# Fitting a helical minibinder to V-type ATP synthase subunit F

The most distinctive residue of this site on bacterial V-type ATP synthase subunit F is an arginine. It offers the starting binder its backbone for hydrogen bonding, its side chain for packing and its charge for a salt bridge, beside a broad hydrophobic surface of strands and helices.

Target sequence: MGNNSYKLAIVGTKDQILGFTALGMTAIAVNDFETAREKILGLVSSNVEGASGEMRKEYAIIFVMEEYARQLGKDDYKKINKEALPAVIPIPGIKGSTGYGRERVKKMVEQAVGSDIFG

Starting minibinder, 69 residues: GLEELKRLKSYMETAAEKMYERLEERLKASPPNSEKHKVLLQAGAQLIRMVDGFLAFLSAMIAEEEANS

Backbone model:
Amino acid sequence: MGNNSYKLAIVGTKDQILGFTALGMTAIAVNDFETAREKILGLVSSNVEGASGEMRKEYAIIFVMEEYARQLGKDDYKKINKEALPAVIPIPGIKGSTGYGRERVKKMVEQAVGSDIFG
Amino acid sequence: GLEELKRLKSYMETAAEKMYERLEERLKASPPNSEKHKVLLQAGAQLIRMVDGFLAFLSAMIAEEEANS
């Protein structure tokens, strides 16, 4: 990878994930839980060669629409949680939002790097 | 068309906010000095740049369509 950046992914129905391909995410369209499960576990287990030649996780975050995430079982979570990465993050339905999430994440990033890197 | 661009922009804004909210939760739950926390911060910065760039692009397309209507 050019700058050692991990990738981001989203798993959901075609309508839910359509615009995320344009963002540069790996967008995985599914229409049933069994397929979603297979794709999520595949993304979790995906490795790429890192800058030092060691294998590392391809993805930092896998966003999963909550309707599929809540169907994952105990054994699925054992596989997901075997390693610290990637984070499988359920996204609730796209209604109702505080509107403050971007700013809070931005501030956490800025505090960590000590500067305003977003312009 | 114009209405489709506006619907896409609104949808992406809402979806991104849900992503930000859930990512913030994971950042708060992760140990600040951990490799996981550092990677999630980098991923968050990447997400902000990707979303901001695409929303700016959609806004420009919407403005162009409105000017030509």
């Amino acid at each position: 990878m050019g700058n050692n950046s991990y990738k981001l992914a989203i798993v959901g129905t075609k309508d839910q994930i359509l615009g995320f391909t344009a963002l540069g995410m790996t967008a995985i369209a599914v229409n049933d839980f069994e397929t979603a499960r297979e794709k999520i576990l595949g993304l979790v287990s995906s490795n790429v060669e890192g800058a030092s030649g060691e294998m590392r996780k391809e993805y930092a975050i896998i966003f999963v629409m909550e309707e599929y995430a809540r169907q994952l079982g105990k054994d699925d979570y054992k596989k997901i949680n075997k390693e610290a990465l990637p984070a499988v993050i359920p996204i609730p339905g796209i209604k109702g939002s505080t509107g403050y999430g971007r700013e809070r994440v931005k501030k956490m990033v800025e505090q960590a790097v000590g500067s305003d890197i977003f312009g | 068309g114009l209405e489709e661009l506006k619907r896409l922009k609104s949808y992406m804004e809402t979806a991104a906010e849900k992503m930000y909210e859930r990512l913030e939760e994971r950042l708060k739950a992760s140990p600040p000095n951990s490799e996981k926390h550092k990677v999630l911060l980098q991923a968050g910065a990447q997400l902000i740049r990707m979303v901001d760039g695409f929303l700016a692009f959609l806004s420009a397309m919407i403005a162009e369509e409105e000017a030509n209507s």

The binder lays two helices across the site, and both reach that arginine, target R102. Each design makes one change to the template, meaning the best design so far. All structures and outcomes are computed rather than measured, with each effect judged by comparing predicted interfaces.

## Y11L

With Y11L, predicted affinity falls sharply. Binder Y11, in helix 1, packs against target Q16 and I94 and hydrogen bonds to the Q16 backbone. Leucine is shorter and has no hydroxyl to make that bond. The variant cannot be placed on the target with confidence, however, so its contacts are unknown.

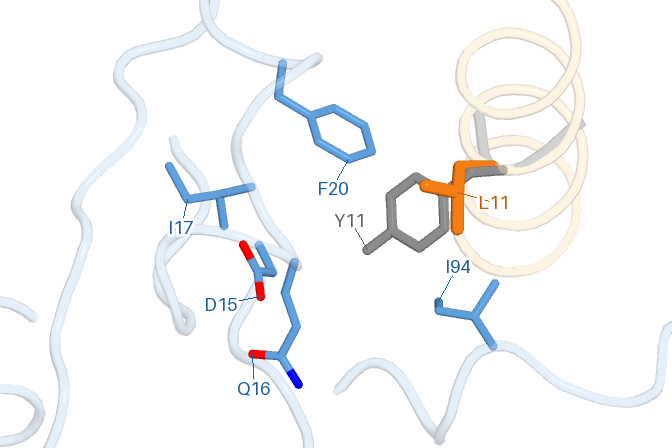
Y11L laid onto the template's pose near target Q16, F20 and I94, with the old side chain gray, the new one orange and target residues blue. The close-ups each come from a single predicted structure, whose polar contacts are dashed; the text goes by what most predictions agree on, which may be fewer bonds.

## Y11N

Y11N gives a poorer predicted binder than the starting design. Asparagine finds no lasting partner, and binder T14 and A15 lose target I94, while binder K18 loses its bond to the target G96 backbone. A new salt bridge from binder R22 to target E66 does not compensate. Since both a nonpolar and a polar replacement do worse, tyrosine's reach probably matters.

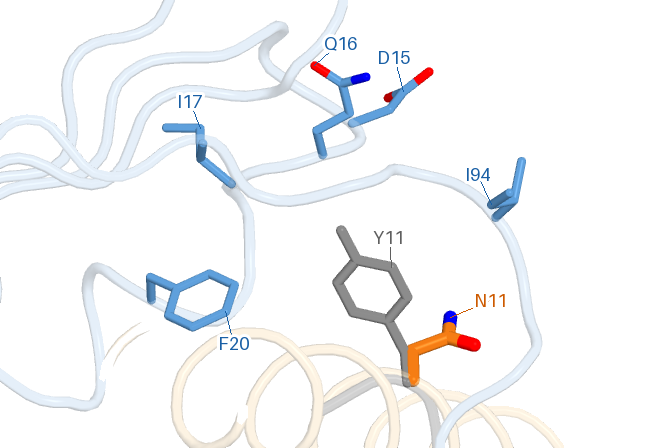
Y11N beside target Q16, F20 and I94.

## E17F

E17F brings a large fall in predicted affinity. The helix 1 glutamate lies against target G99 and hydrogen bonds to the backbone of G101 and R102, at the start of a target helix, where a carboxylate is typically welcome. Phenylalanine rests on target T98 and G99 but cannot accept those bonds, which likely outweighs the packing gained.

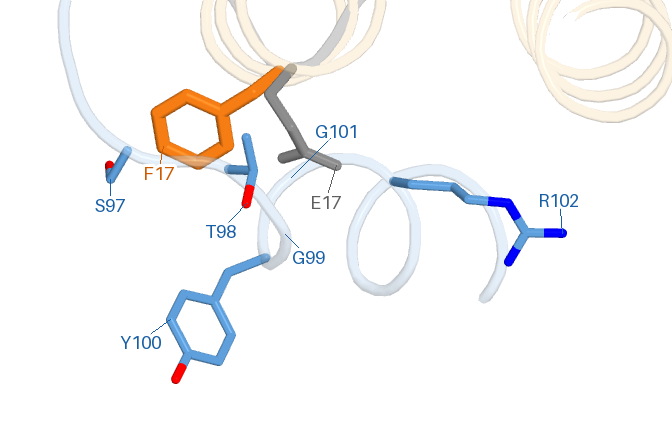
E17F with the target stretch from S97 to R102.

## R26H

Predicted affinity rises with R26H, and this design becomes the template. Binder R26, late in helix 1, packs against target strand residue I89 and hydrogen bonds to the V88 backbone. Histidine keeps only the packing, and binder R49 also loses contact with target F118. A compact ring may be easier to hold in place than a flexible arginine, but the contacts do not explain the gain.

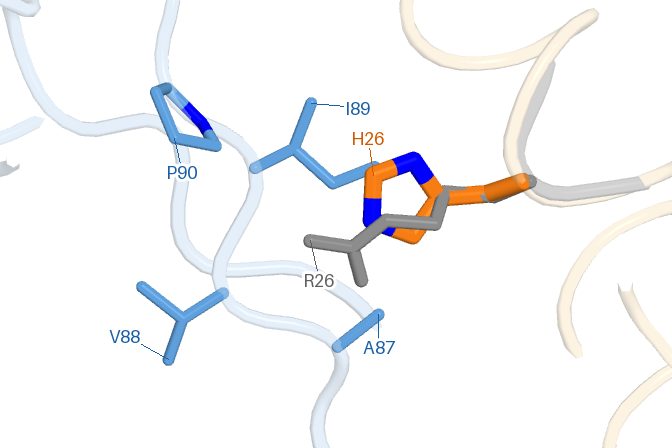
R26H alongside target A87, V88, I89 and P90.

## L47Y

L47Y makes a much poorer predicted binder than the R26H template. From helix 2, leucine meets the target strand residues L8 and F63. Tyrosine retains L8 but loses F63, and binder L23 comes away from target I61. The larger ring and its polar hydroxyl seem to fit this hydrophobic patch badly enough to disturb the other helix too.

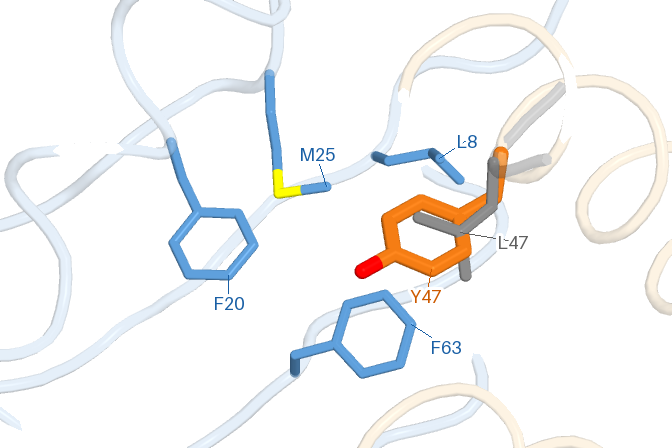
L47Y among target L8, F20, M25 and F63.

## K18R

K18R leaves predicted affinity about level, so it is not carried forward. In the template, this helix 1 lysine leans on target loop residues P92 and K95. Arginine extends the packing to I91 and S97 and hydrogen bonds to the K95 and G96 backbone. The cost of ordering and desolvating a long, charged side chain may cancel what those contacts offer.

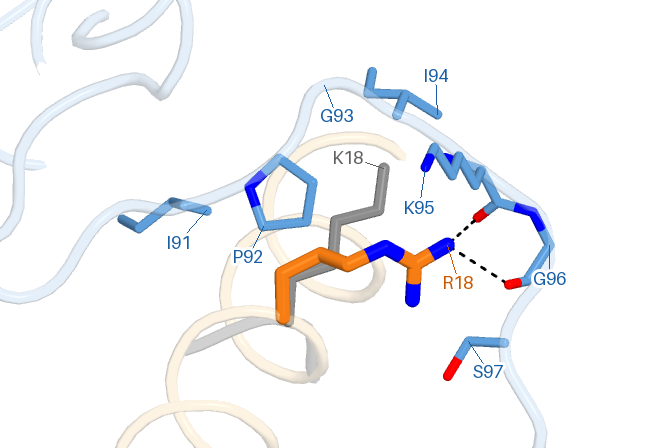
K18R against target residues I91 to S97.

## M19E

Predicted affinity falls steeply with M19E. Binder M19 reaches from helix 1 into a hydrophobic cluster formed by target I10, F20, M25, F63 and I91. No reliable binding arrangement emerges for the glutamate variant. The likely difficulty is burying a carboxylate among side chains that cannot replace its water or balance its charge.

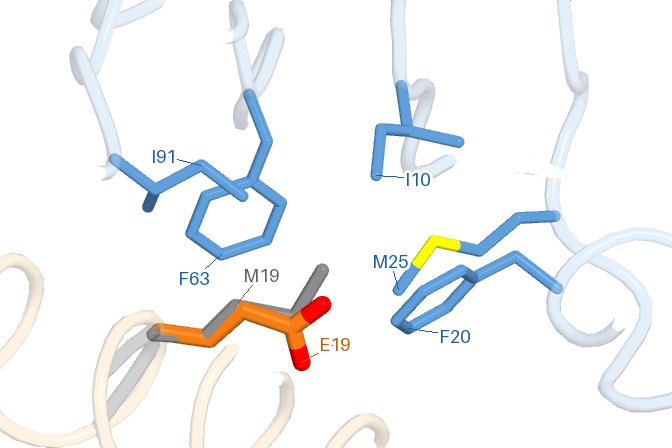
M19E laid onto the template's pose among target I10, F20, M25, F63 and I91.

## K18N

K18N is a better predicted binder, and the template now carries R26H+K18N. Where lysine touches target P92 and K95, asparagine touches only P92. Removing a positive charge near target K95 could help, which would fit the lack of gain with arginine. That remains an inference, as the reduced packing alone does not account for the result.

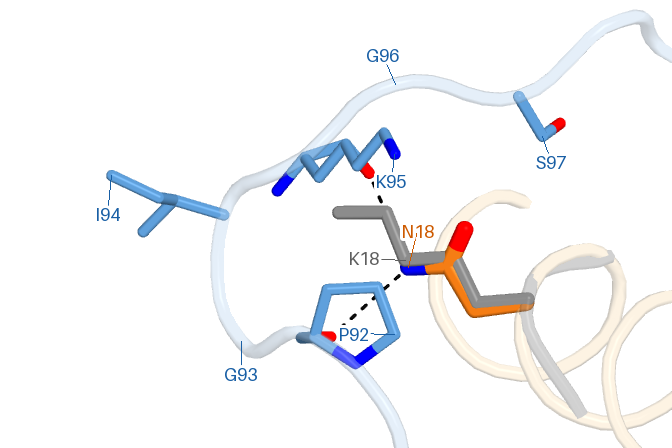
K18N beside the target loop from P92 to S97.

## L23G

With L23G, predicted affinity falls far below that of the new template. The binder's leucine, in helix 1, sits on target strand residue I61, whereas glycine only grazes target I89. Neighbouring binder R22 also shifts its packing from target P90 to P92. Glycine probably leaves a gap in the hydrophobic interface and may loosen the helix as well.

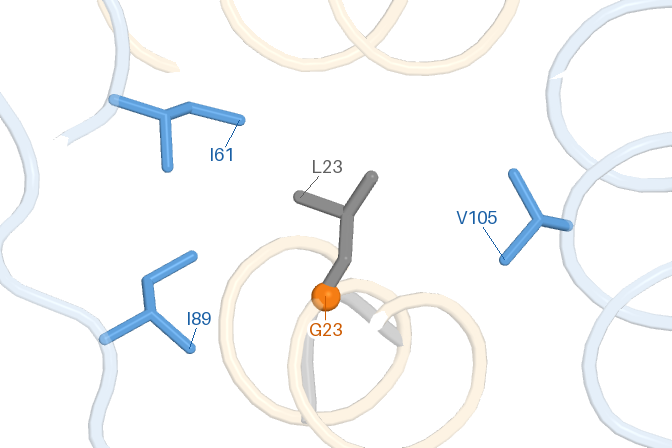
Binder change L23G near target I61, I89 and V105.

## L27I

L27I makes little difference to predicted affinity, and the template keeps leucine. Either side chain, late in helix 1, rests against target helix residue M108. Binder R22 picks up contact with target P92 without evident benefit. The M108 contact appears to tolerate a different branching pattern when size and hydrophobicity are preserved.

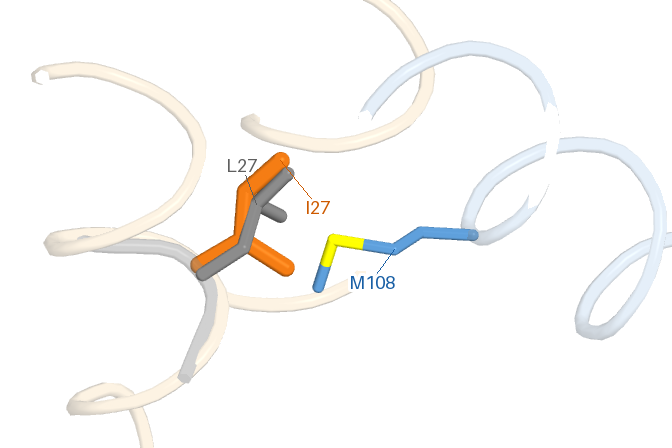
L27I next to target M108.

## E24R

E24R yields a far poorer predicted binder. The helix 1 glutamate lies along target R104 and forms a salt bridge with it. Arginine still packs there and also reaches target M108, but it puts a positive charge close to R104. Trading attraction for repulsion is the most plausible cause of the loss.

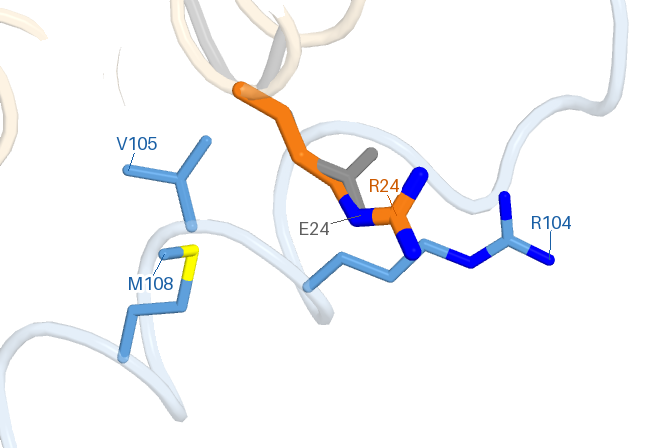
E24R facing target R104, V105 and M108.

## T14I

Predicted affinity is essentially unchanged by T14I, so threonine stays. In the current template, this helix 1 residue only brushes target K95. Isoleucine packs against target loop residue I94, and binder F54 gains contact with target G19. Pairing isoleucines makes chemical sense, and the contacts do not show why it brings no advantage.

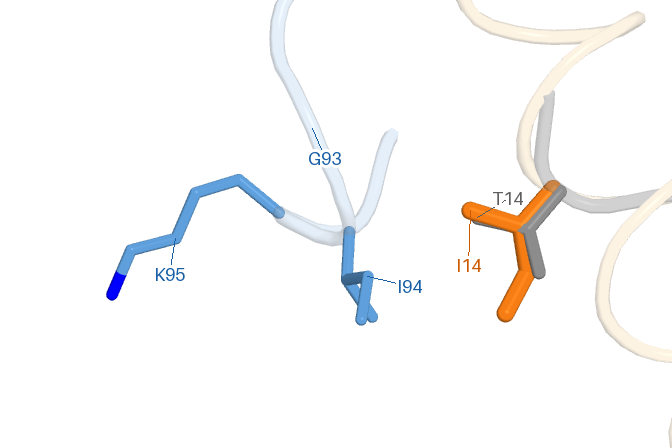
T14I near target G93, I94 and K95.

## K28I

K28I is neither a better nor a poorer predicted binder, and the template stands. Lysine and isoleucine alike, near the end of helix 1, make only glancing contact with target M108. The position is probably too peripheral for the added hydrophobic surface to become usefully buried.

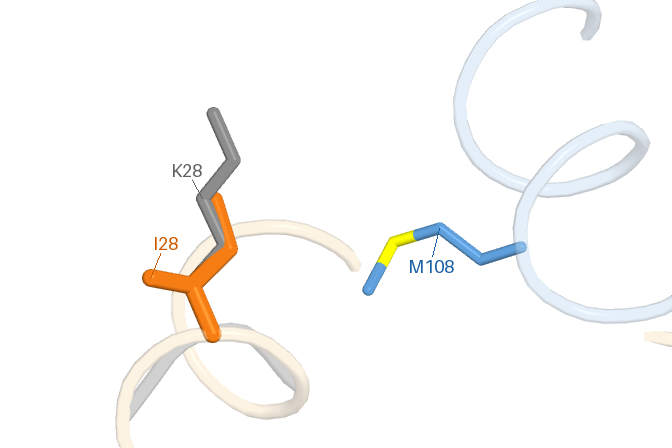
K28I with target M108.

## Q46K

With Q46K, predicted affinity holds roughly steady, and the change is not kept. The helix 2 glutamine skims target Y6 and L8, while lysine hydrogen bonds to target S5 and the Y6 backbone. Bonds so near the target's amino terminus may be worth little more than the bonds to water they replace.

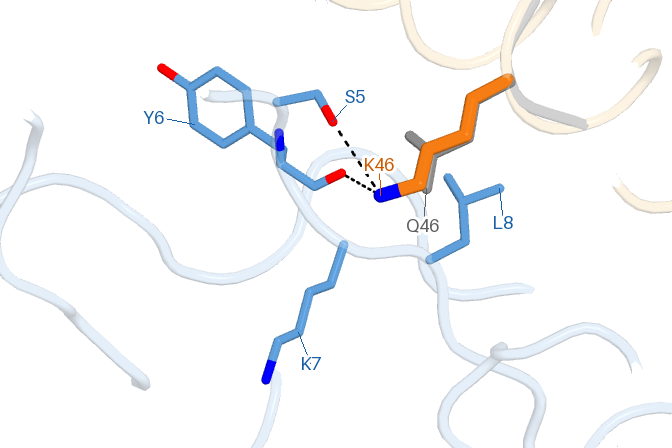
Q46K alongside target S5, Y6, K7 and L8.

## Y20W

Predicted affinity falls with Y20W. The helix 1 tyrosine covers target G101 and R102, and tryptophan covers the same residues, so the contacts give no clear explanation. The bulkier ring may simply sit less comfortably against the start of this target helix.

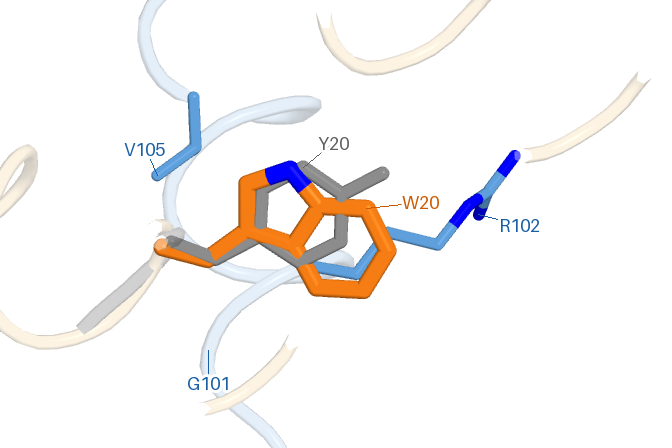
Y20W against target G101, R102 and V105.

## D52G

D52G produces a much poorer predicted binder. The aspartate in helix 2 forms a salt bridge with target R102, and glycine makes no persistent contact with the target. Losing the charge pair is a likely cause, although glycine may also weaken the helix, and this design cannot separate those effects.

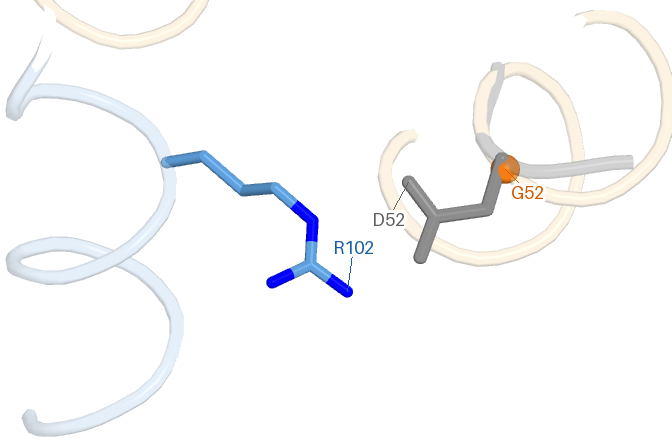
D52G opposite target R102.

## R26H+K18N and what the target wants

The best design overall carries R26H+K18N. It is a far better predicted binder than the start, and its interface is modelled with confidence.

Final sequence: GLEELKRLKSYMETAAENMYERLEEHLKASPPNSEKHKVLLQAGAQLIRMVDGFLAFLSAMIAEEEANS

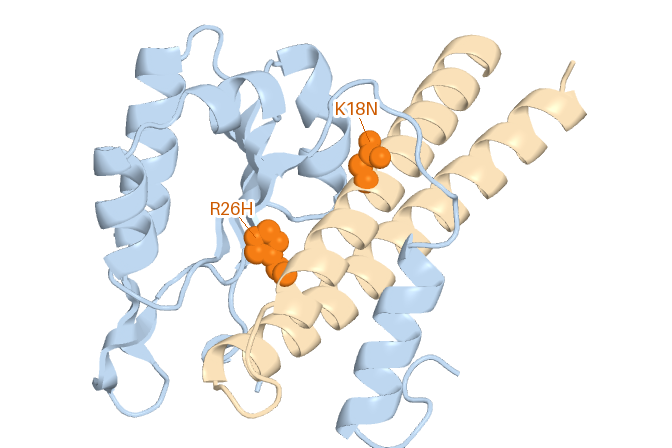
The whole final complex, with the target pale blue, the binder pale orange and the side chains changed by R26H+K18N as orange spheres.

The predictions favor a hydrophobic centre built from nonpolar binder side chains: M19 in the cluster around target F20 and F63, L23 on target I61, and L47 on target L8 and F63. Around it, they favor acidic residues, with binder E17 at the target G101 backbone, E24 paired with target R104 and D52 with target R102. Tyrosine is preferred over the replacements tried at binder position 11, against target Q16, and at position 20, against target G101 and R102.

Along target I89 and P92, the predictions favor compact polar side chains, histidine at binder position 26 and asparagine at 18, over the original long basic ones. Binder positions 14, 27, 28 and 46 tolerate the changes tried, and extra contacts do not by themselves raise predicted affinity. The changes to avoid are those that put charge, a polar ring or a gap into the hydrophobic centre, shorten Y11, enlarge Y20, or remove the carboxylates facing the target helix that carries R102 and R104.